The target is the aspartate/glutamate leucyltransferase of Pseudomonas paraeruginosa. Its binding site spans a stretch of strands and loops near the N-terminus and a neighboring region rich in aromatic and charged side chains. A 79-residue minibinder covers this surface with a sheet, a helix and a C-terminal tail.

Target sequence: MTELARLKFYATQPHPCSYLPEEQATTLFLDPSQPMDTQLYASLSEVGFRRSGDHLYRPHCQHCTACIAARIPVAGFSPNRQQRRILKRNAELQVIRKRPSFNEEYYDLYRRYIEQRHADGDMYPPSRDQFATFLVRDLPFCCFFEFRLHGRLLAIAVTDVLPNGLSAVYTFYDPDEEQRSLGRYAILWQIAETERLGLQAVYLGYWIKNCRKMNYKTQYRPIELFVNQRWVALT

Starting binder: MEEVDIEFNPRIEGGRLVVSATAPGPYKAEFNPNTNSLYISAQGQVFVYRFDPETFEPRLIMRKRQDELIRALHGADRQ

Folding the sequences together gives this model.
Amino acid sequence: MTELARLKFYATQPHPCSYLPEEQATTLFLDPSQPMDTQLYASLSEVGFRRSGDHLYRPHCQHCTACIAARIPVAGFSPNRQQRRILKRNAELQVIRKRPSFNEEYYDLYRRYIEQRHADGDMYPPSRDQFATFLVRDLPFCCFFEFRLHGRLLAIAVTDVLPNGLSAVYTFYDPDEEQRSLGRYAILWQIAETERLGLQAVYLGYWIKNCRKMNYKTQYRPIELFVNQRWVALT
Amino acid sequence: MEEVDIEFNPRIEGGRLVVSATAPGPYKAEFNPNTNSLYISAQGQVFVYRFDPETFEPRLIMRKRQDELIRALHGADRQ
């Protein structure tokens, strides 16, 4: 097991921030030659790192502190009225845990999701190679949760199962099922699954107060935010 | 993706492998002695090589354009 003090991190060149247009961004990432074992990843997630493909990264901007890591401690979680409605609406869905893999059914869902919901985002245009490189990683902790209605695939939650909880890496869903709120259902389902597994929290990635696409995470209560090197609860 | 002419300078310092490198134009190089790996940023690209400590032979671990690396790192933040 590698001690954290011996890890090497590199930074990207400064570049325009995708979330706050007048800010410059730099991203810190773990040496790609360092093996990513489960315990190393879990330890880094406790200090604000997140996985994207084969990389462990965190924001490392010189002057901006707006990107705040967020997690949901599951022991205290209680769904509100709208969340209970979402849970009830989707109760009939079957959720099936699979190893990451490529197939055309998964890619068709991903393609439709990106094209219809995120055509202005960094993942557009979608491709099979992009999907495989970004999401289909042969890592011991990574799985796909399939959400199906009578066999029809409605959503995939790419999830890392770690000693400290579930990390919600990326979720994509059928854009024609807007009334189901599948993005929110996947998070609610992951909260329940984390509790069932006896694990502590769901790791959501970064919250950005003044970015509409990134400010939604505090709707889950309690939520914990990583501020000044410690997790601070909001109830 | 354009070729970058990287020259490696492997050597032994204090009984351990140390590798430096040069490249045309502005560049940055950092060696990690814990993994025998060399990080190079040059001509808008990022390279990571691992070196065999006995033969000094490099093996390419990663090569990406800077914009490609940035997109790869930020994709997970869109949830």

Every structure and effect described here comes from structure prediction, and binding has not been measured. Substitutions always refer to the binder, and each mutant is made from and compared with the working design, the best one so far.

## Mutant 1: Val48Leu/Gly75Phe

Val48, in the binder's sheet, rests on target Pro32, while Gly75 in the helix only grazes the target. With both enlarged, predicted binding is essentially unchanged, and the starting design stays.

Leu48 adds target Tyr10 and Ser33, and Phe75 settles among target Tyr110, Met123, Gln130, Phe134 and Leu135. That largely hydrophobic patch suits an aromatic ring, but binder Thr35 loses its hydrogen bonds, which may offset the gain.

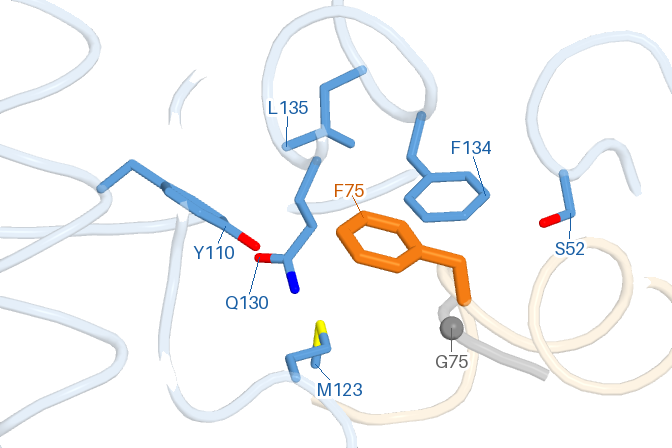
Gly75Phe, with the old residue in gray, the new in orange, and target residues including Tyr110, Met123 and Phe134 in blue. These views use one predicted model apiece and draw its polar contacts as dashes; the text follows the consensus of the predictions, so the two can differ.

## Mutant 2: Ser41Gln/Val48Leu

Both positions lie in the binder's sheet, where Ser41 scarcely reaches target Gln13 and Val48 contacts target Pro32. The pair is predicted to be deleterious and is dropped.

Gln41 hydrogen-bonds to target Gln13, and Leu48 reaches target Tyr10. However, binder Asn32, Asn34 and Thr35 lose hydrogen bonds to target Asp31 or Arg6, suggesting that the added bulk unseats their loop.

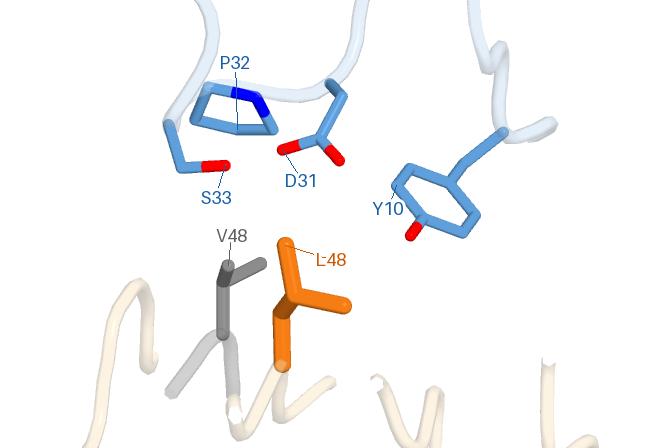
Val48Leu beside target Tyr10, Asp31, Pro32 and Ser33.

## Mutant 3: Asn34Asp/Ser41Gln/Arg78Asp

Loop residue Asn34 hydrogen-bonds to the backbone of target Arg6, Ser41 lies near target Gln13, and Arg78 in the tail pairs with target Asp122 while sitting close to the like-charged target Lys213. The combination is predicted to be neutral and is not kept.

Asp78 forms a salt bridge with Lys213, and Gln41 bonds to target Ala11 and Gln13, but Asp34 loses its backbone partner. These gains and losses may cancel.

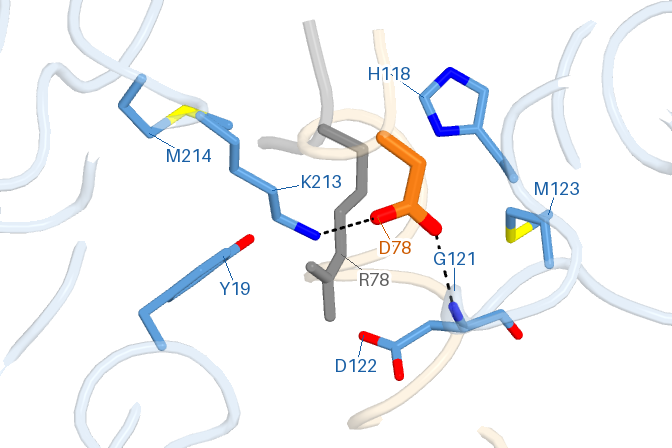
Arg78Asp among target His118, Gly121, Asp122 and Lys213.

## Mutant 4: Glu30Phe/Thr35Gln

Sheet residue Glu30 forms a salt bridge with target Lys8 and leans on target Tyr10. Loop residue Thr35 hydrogen-bonds to target Asp31 and Ser33. Predicted binding is slightly stronger, and this becomes the working design.

Phe30 makes little contact, whereas the longer Gln35 lies against target Gln34 and hydrogen-bonds to it. That new reach may help, but the two effects cannot be separated.

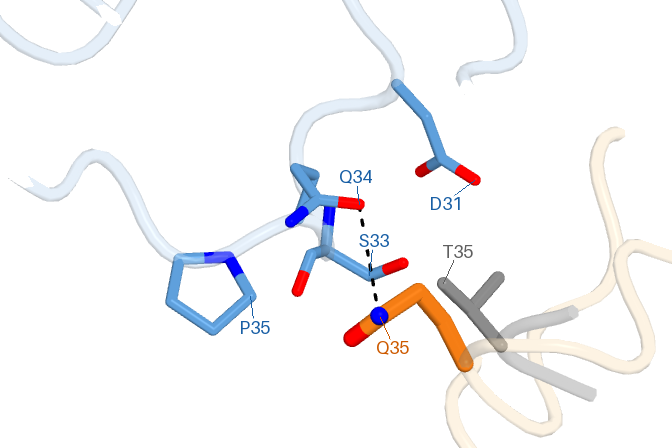
Thr35Gln next to target Asp31, Ser33 and Gln34.

## Mutant 5: Asn34Asp

Binder Asn34 now hydrogen-bonds to both the backbone and side chain of target Arg6. Exchanging its amide for an acid weakens predicted binding, so asparagine stays.

Asp34 gains a salt bridge with Arg6 but gives up the backbone bond. An amide can donate a hydrogen bond and a carboxylate cannot, which may matter more here than complementary charge.

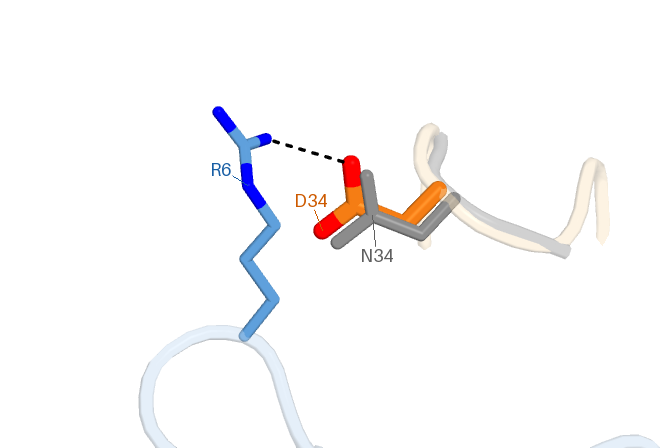
Asn34Asp beside target Arg6.

## Mutant 6: Gln35Thr/Ser37Thr/Gln66Asp

Gln35 bonds to target Gln34, Ser37 in the sheet bonds to target Asp31 and Ser33, and Gln66 in the helix rests against target Gln13. This set is predicted to be deleterious and is discarded.

The binder adopts a different pose, with Asp66 bonding to target Thr12, His15 and Thr27 and both threonines making only glancing contact elsewhere. The shift cannot be traced to one substitution.

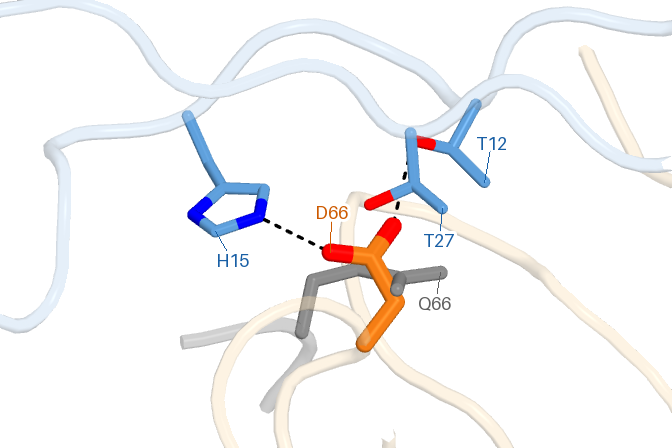
Gln66Asp near target Thr12, His15 and Thr27, with the previous binder superimposed on the mutant's pose.

## Mutant 7: Phe30Leu/Gln66Leu/Gln79Ala

Phe30 skims target Lys8 and Tyr10, and Gln66 contacts target Gln13. The terminal Gln79 lies against target Tyr170 and hydrogen-bonds to target Tyr113 and Thr171, among others. Predicted binding is far weaker, and the working design stands.

The mutant cannot be placed reliably, so its contacts are unknown. Alanine would remove the side-chain bonds at the tail's tip, a plausible cost, though either leucine could contribute.

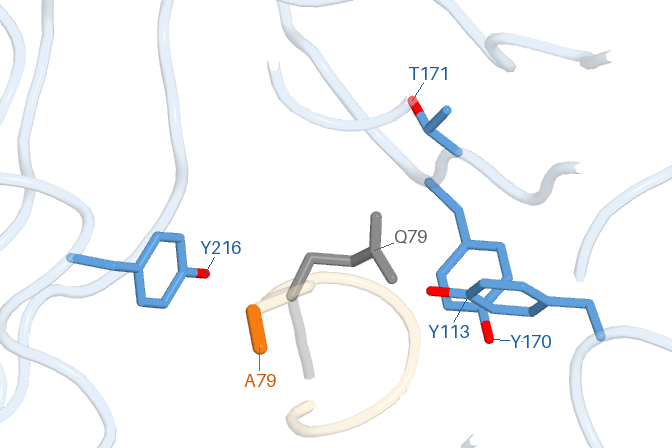
Gln79Ala with target Tyr113, Tyr170, Thr171 and Tyr216.

## Mutant 8: Arg50Leu

The binder's Arg50 extends from the sheet to hydrogen-bond with the backbone of target Ser33. Leucine here is predicted to be strongly deleterious and is rejected.

No dependable binding geometry emerges. Leucine lacks arginine's length, charge and side-chain donors, but the modest original contact does not explain so large an effect.

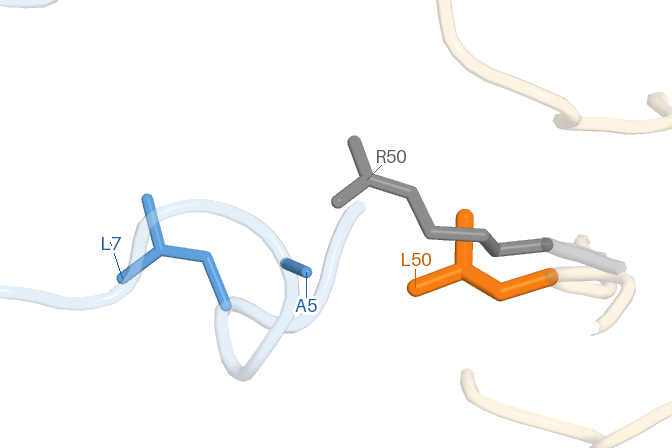
Arg50Leu near target Ala5 and Leu7, with the previous binder superimposed on the mutant's pose.

## Mutant 9: Ser41Gln

The short Ser41 side chain only just reaches target Gln13. Made alone, the substitution is predicted to be beneficial, and it joins the working design.

Gln41 hydrogen-bonds to Gln13, and nearby binder Tyr39 gains contact with target Phe29. The longer amide probably spans a gap that serine cannot. In mutants 2 and 3, the accompanying substitutions or the earlier background may have masked this benefit.

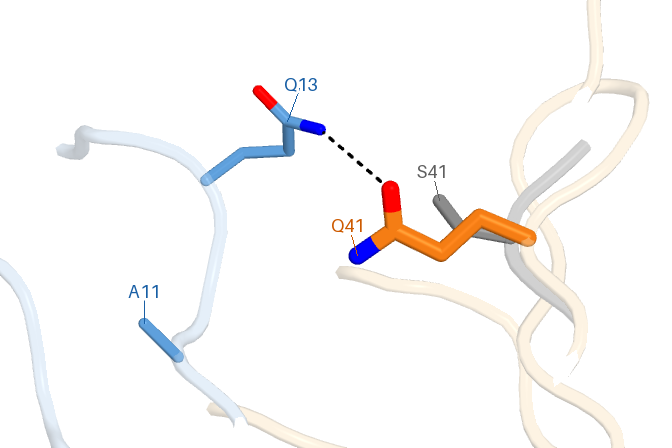
Ser41Gln beside target Ala11 and Gln13.

## Mutant 10: Gly75Phe/Ala76Ser

Where the helix meets the tail, Gly75 and Ala76 lightly brush target Ser52 and its surroundings. Replacing both leaves predicted binding about the same, and neither change is kept.

Phe75 again fills the hydrophobic patch, and the Ser76 hydroxyl bonds to target Arg50 and Tyr57. Meanwhile, binder Gln79 loses its packing against target Tyr170 and its bond to target Thr171, so the tail may simply trade one grip for another.

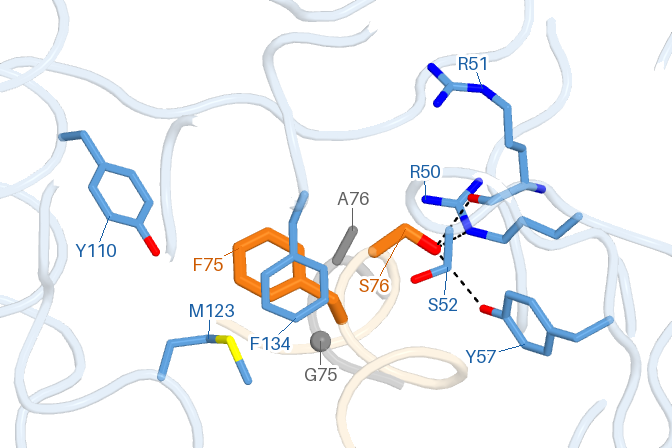
Gly75Phe/Ala76Ser among target Arg50, Ser52, Tyr57, Tyr110 and Phe134.

## Mutant 11: Ser37Thr/Gln66Tyr/Gly75Phe

Ser37 bonds to target Asp31 and Ser33, while Gln66 and Gly75 make only marginal contact. With all three enlarged, predicted binding is much weaker, and the mutant is set aside.

Its placement is too uncertain to read contacts from. Because Phe75 is tolerated in other mutants, suspicion falls on positions 37 and 66, both also altered in mutant 6.

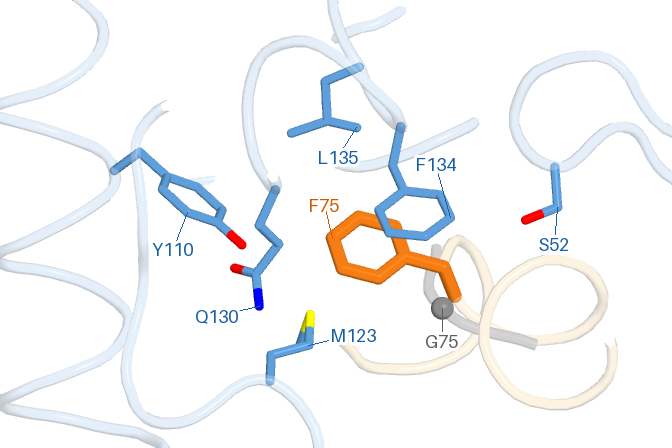
Gly75Phe with target Tyr110, Met123, Phe134 and Leu135.

## Mutant 12: Tyr27Asp/Gln35Leu/Ala76Leu

Among these loop residues, binder Tyr27 has no consistent partner, Gln35 bonds to target Gln34, and Ala76 grazes target Ser52, Val169 and Tyr170. Predicted binding weakens, so nothing carries forward.

Leu35 keeps contact with Gln34, and Leu76 reaches target Phe134, Leu135 and Tyr170. Binder Asp77 and Arg78 both lose interactions with target Tyr19, suggesting that bulk at 76 displaces the tail.

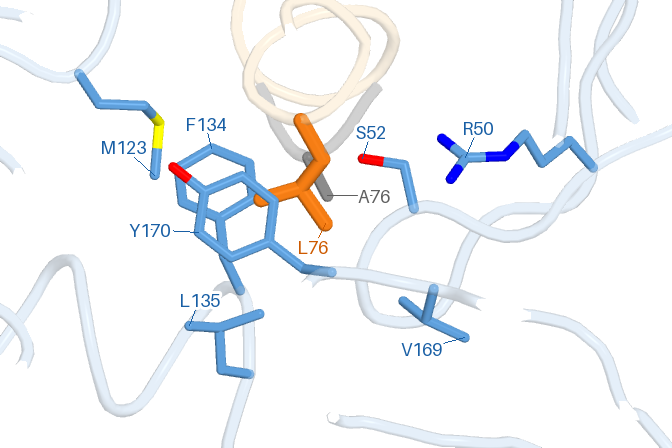
Ala76Leu among target Phe134, Leu135, Val169 and Tyr170.

## Mutant 13: Gln35Thr/Gly75Phe/Arg78Phe

Gln35 contacts target Ser33 and Gln34, Gly75 touches little, and Arg78 rests on target Tyr19 while pairing with target Asp122. The trio is predicted to be deleterious and is dropped.

Thr35 recovers its original hydrogen bonds, Phe75 occupies its usual patch, and Phe78 meets target Ser18, Tyr19 and Met123. This packing may not repay the loss of the Asp122 salt bridge and the Gln34 hydrogen bond.

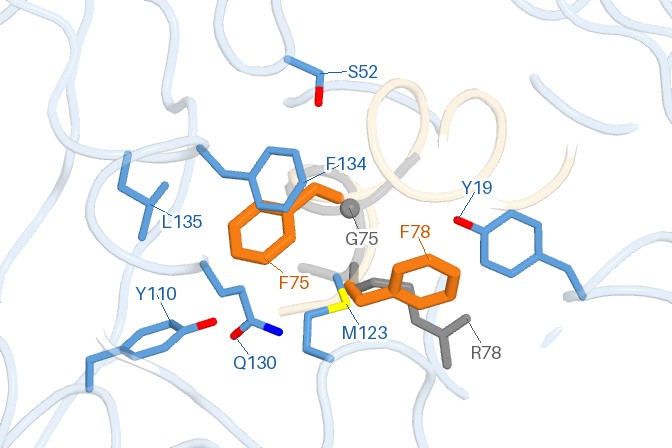
Gly75Phe/Arg78Phe with target Tyr19, Tyr110, Met123 and Phe134.

## Mutant 14: Asn34Trp/Ile70Gln

Asn34 bonds to the backbone of target Arg6, and Ile70 in the helix sits against target Thr12 and His15. Predicted binding falls sharply, and both original residues stay.

The model finds no trustworthy arrangement for the complex. Tryptophan may crowd the loop, or polar glutamine may loosen the helix's hydrophobic face.

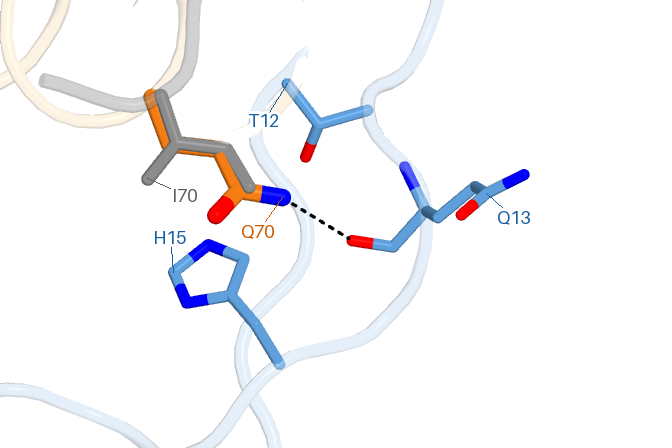
Ile70Gln with target Thr12, Gln13 and His15.

## Mutant 15: Arg71Asp/Asp77Met

Helix residue Arg71 just brushes target Phe134. In the tail, Asp77 forms a salt bridge with target Arg50, bonds to target Tyr57 and contacts target Tyr206. The mutant has weaker predicted binding and is discarded.

Asp71 finds no steady partner, while Met77 nestles against target Arg50, Tyr57, Phe134 and their neighbors. Methionine fits, but its packing probably cannot replace the carboxylate's polar interactions.

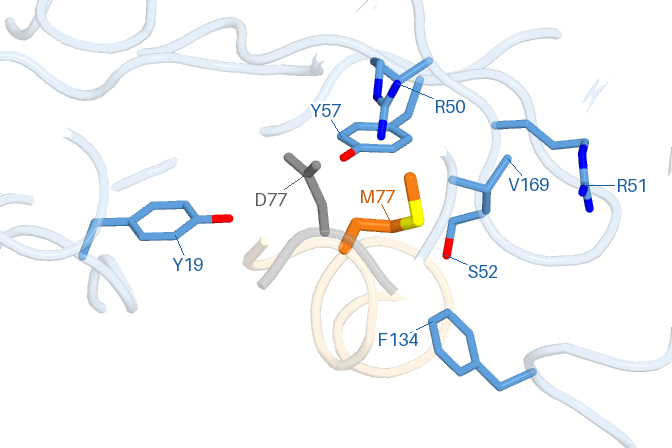
Asp77Met among target Arg50, Tyr57, Phe134 and Val169.

## Mutant 16: Ala72Val/Gln79Glu

Helix residue Ala72 bonds through its backbone to target Ser52, and Gln79 engages target Tyr113, Tyr170 and Thr171. Together the substitutions are predicted to be deleterious, and neither is retained.

Val72 preserves the backbone bond, but Glu79 leaves those partners and bonds to target His118 and Tyr216. Binder Asp77 also loses its salt bridge, so the added charge may be rearranging the tail.

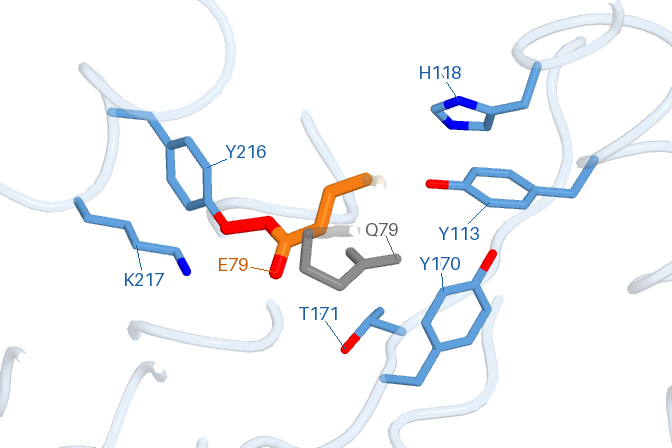
Gln79Glu with target Tyr113, His118, Tyr170, Thr171 and Tyr216.

## Mutant 17: Gln66Thr

In the working design, Gln66 makes only faint contact with target Gln13. Predicted binding is weaker with threonine, so glutamine remains.

Thr66 has no consistent partner, and the distant binder Arg78 loses its salt bridge to target Asp122. Local contacts do not explain the result, although every mutant altering position 66 has fared worse.

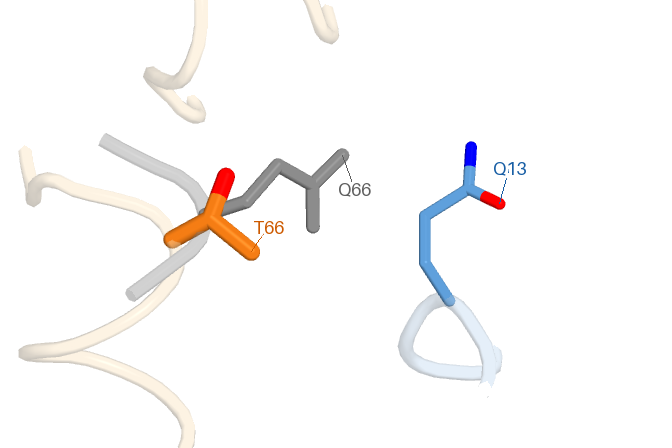
Gln66Thr near target Gln13.

## Mutant 18: Tyr39Phe/Ala76Ser/Arg78Tyr

Sheet residue Tyr39 lies against target Tyr10 and Phe29, Ala76 makes little contact, and Arg78 pairs with target Asp122. The set is predicted to be slightly deleterious and is not adopted.

Phe39 keeps the aromatic contacts, Ser76 bonds to target Arg50 and Tyr57, and Tyr78 bonds to Asp122. The salt bridges from binder positions 77 and 78 both disappear, and the new hydrogen bonds may only partly compensate.

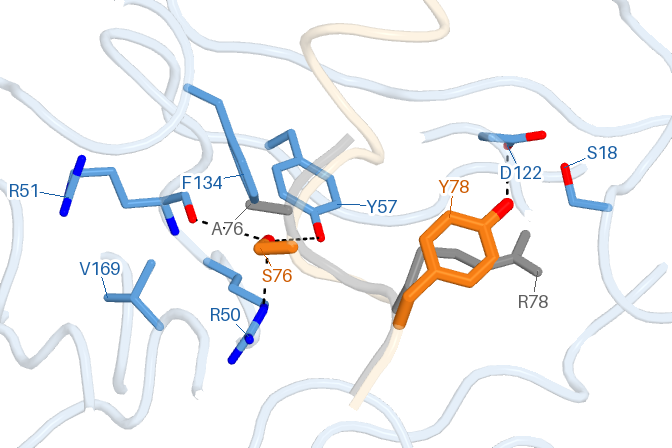
Ala76Ser/Arg78Tyr with target Arg50, Tyr57, Asp122 and Phe134.

## Mutant 19: Phe30Glu/Gln35Leu/Gly75Phe

Phe30 skims target Tyr10, Gln35 bonds to target Gln34, and Gly75 borders the hydrophobic patch. Predicted binding is slightly stronger, making this the working design.

Glu30 restores the salt bridge to target Lys8, Leu35 rests on Gln34, and Phe75 fills the patch while the tail keeps its salt bridges. The gain may come from adding hydrophobic contact with the main polar anchors intact, but no single substitution can be credited.

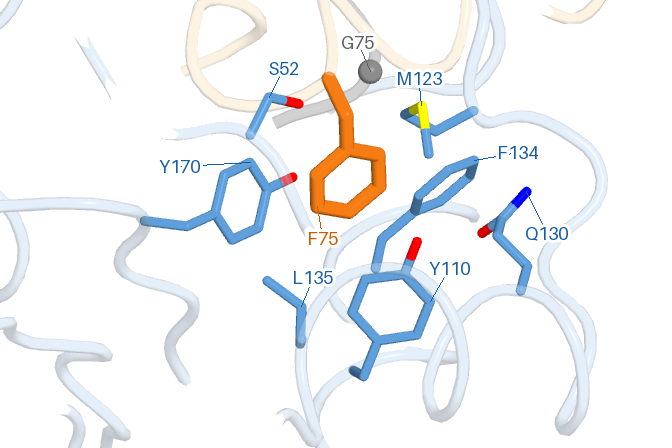
Gly75Phe among target Tyr110, Met123, Gln130, Phe134 and Leu135.

## What this target wants

Mutant 19 is the best design overall and differs from the start by Thr35Leu/Ser41Gln/Gly75Phe. Its predicted binding is far stronger than the starting design's, and its interface is modelled with confidence.

Final binder: MEEVDIEFNPRIEGGRLVVSATAPGPYKAEFNPNLNSLYIQAQGQVFVYRFDPETFEPRLIMRKRQDELIRALHFADRQ

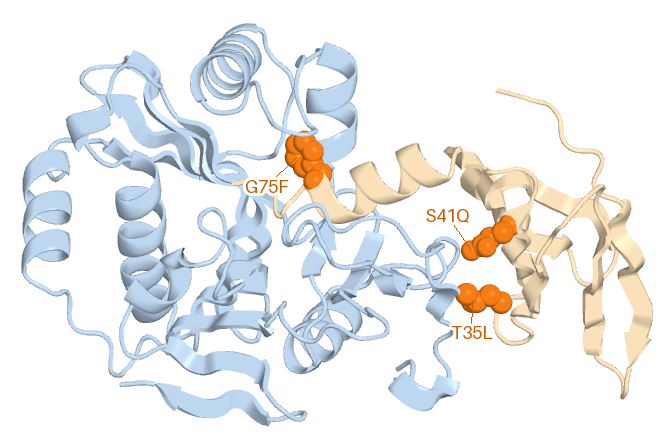
The final complex, with the target in pale blue, the binder in pale orange and the side chains of Thr35Leu/Ser41Gln/Gly75Phe as orange spheres.

Along the binder's sheet and adjoining loop, the predictions favor well-placed polar groups: an amide at 34 for target Arg6, serine at 37 for target Asp31 and Ser33, and glutamine at 41 for target Gln13, the only gain shown by a lone substitution. An aromatic ring at 39 covers target Tyr10 and Phe29, while positions 30 and 35 accept varied chemistry. Binder Arg50 and Gln66 are best kept despite their sparse contacts.

On the helix, the favored design presents hydrophobic Leu69, Ile70 and Leu73 to the surface around target Thr12, Thr27 and Phe29. Phenylalanine at 75 suits the patch around target Phe134, although it accompanies a gain in only one combination. In the tail, the predictions favor a small residue at 76, aspartate at 77 for target Arg50 and Tyr57, arginine at 78 for target Asp122, and glutamine at 79 for target Tyr170 and Thr171.

The predictions disfavor aspartate at binder position 34, leucine at 50 and threonine at 66. Combined mutants also caution against bulk at 34 or 76 and against exchanging the tail's salt bridges for extra packing.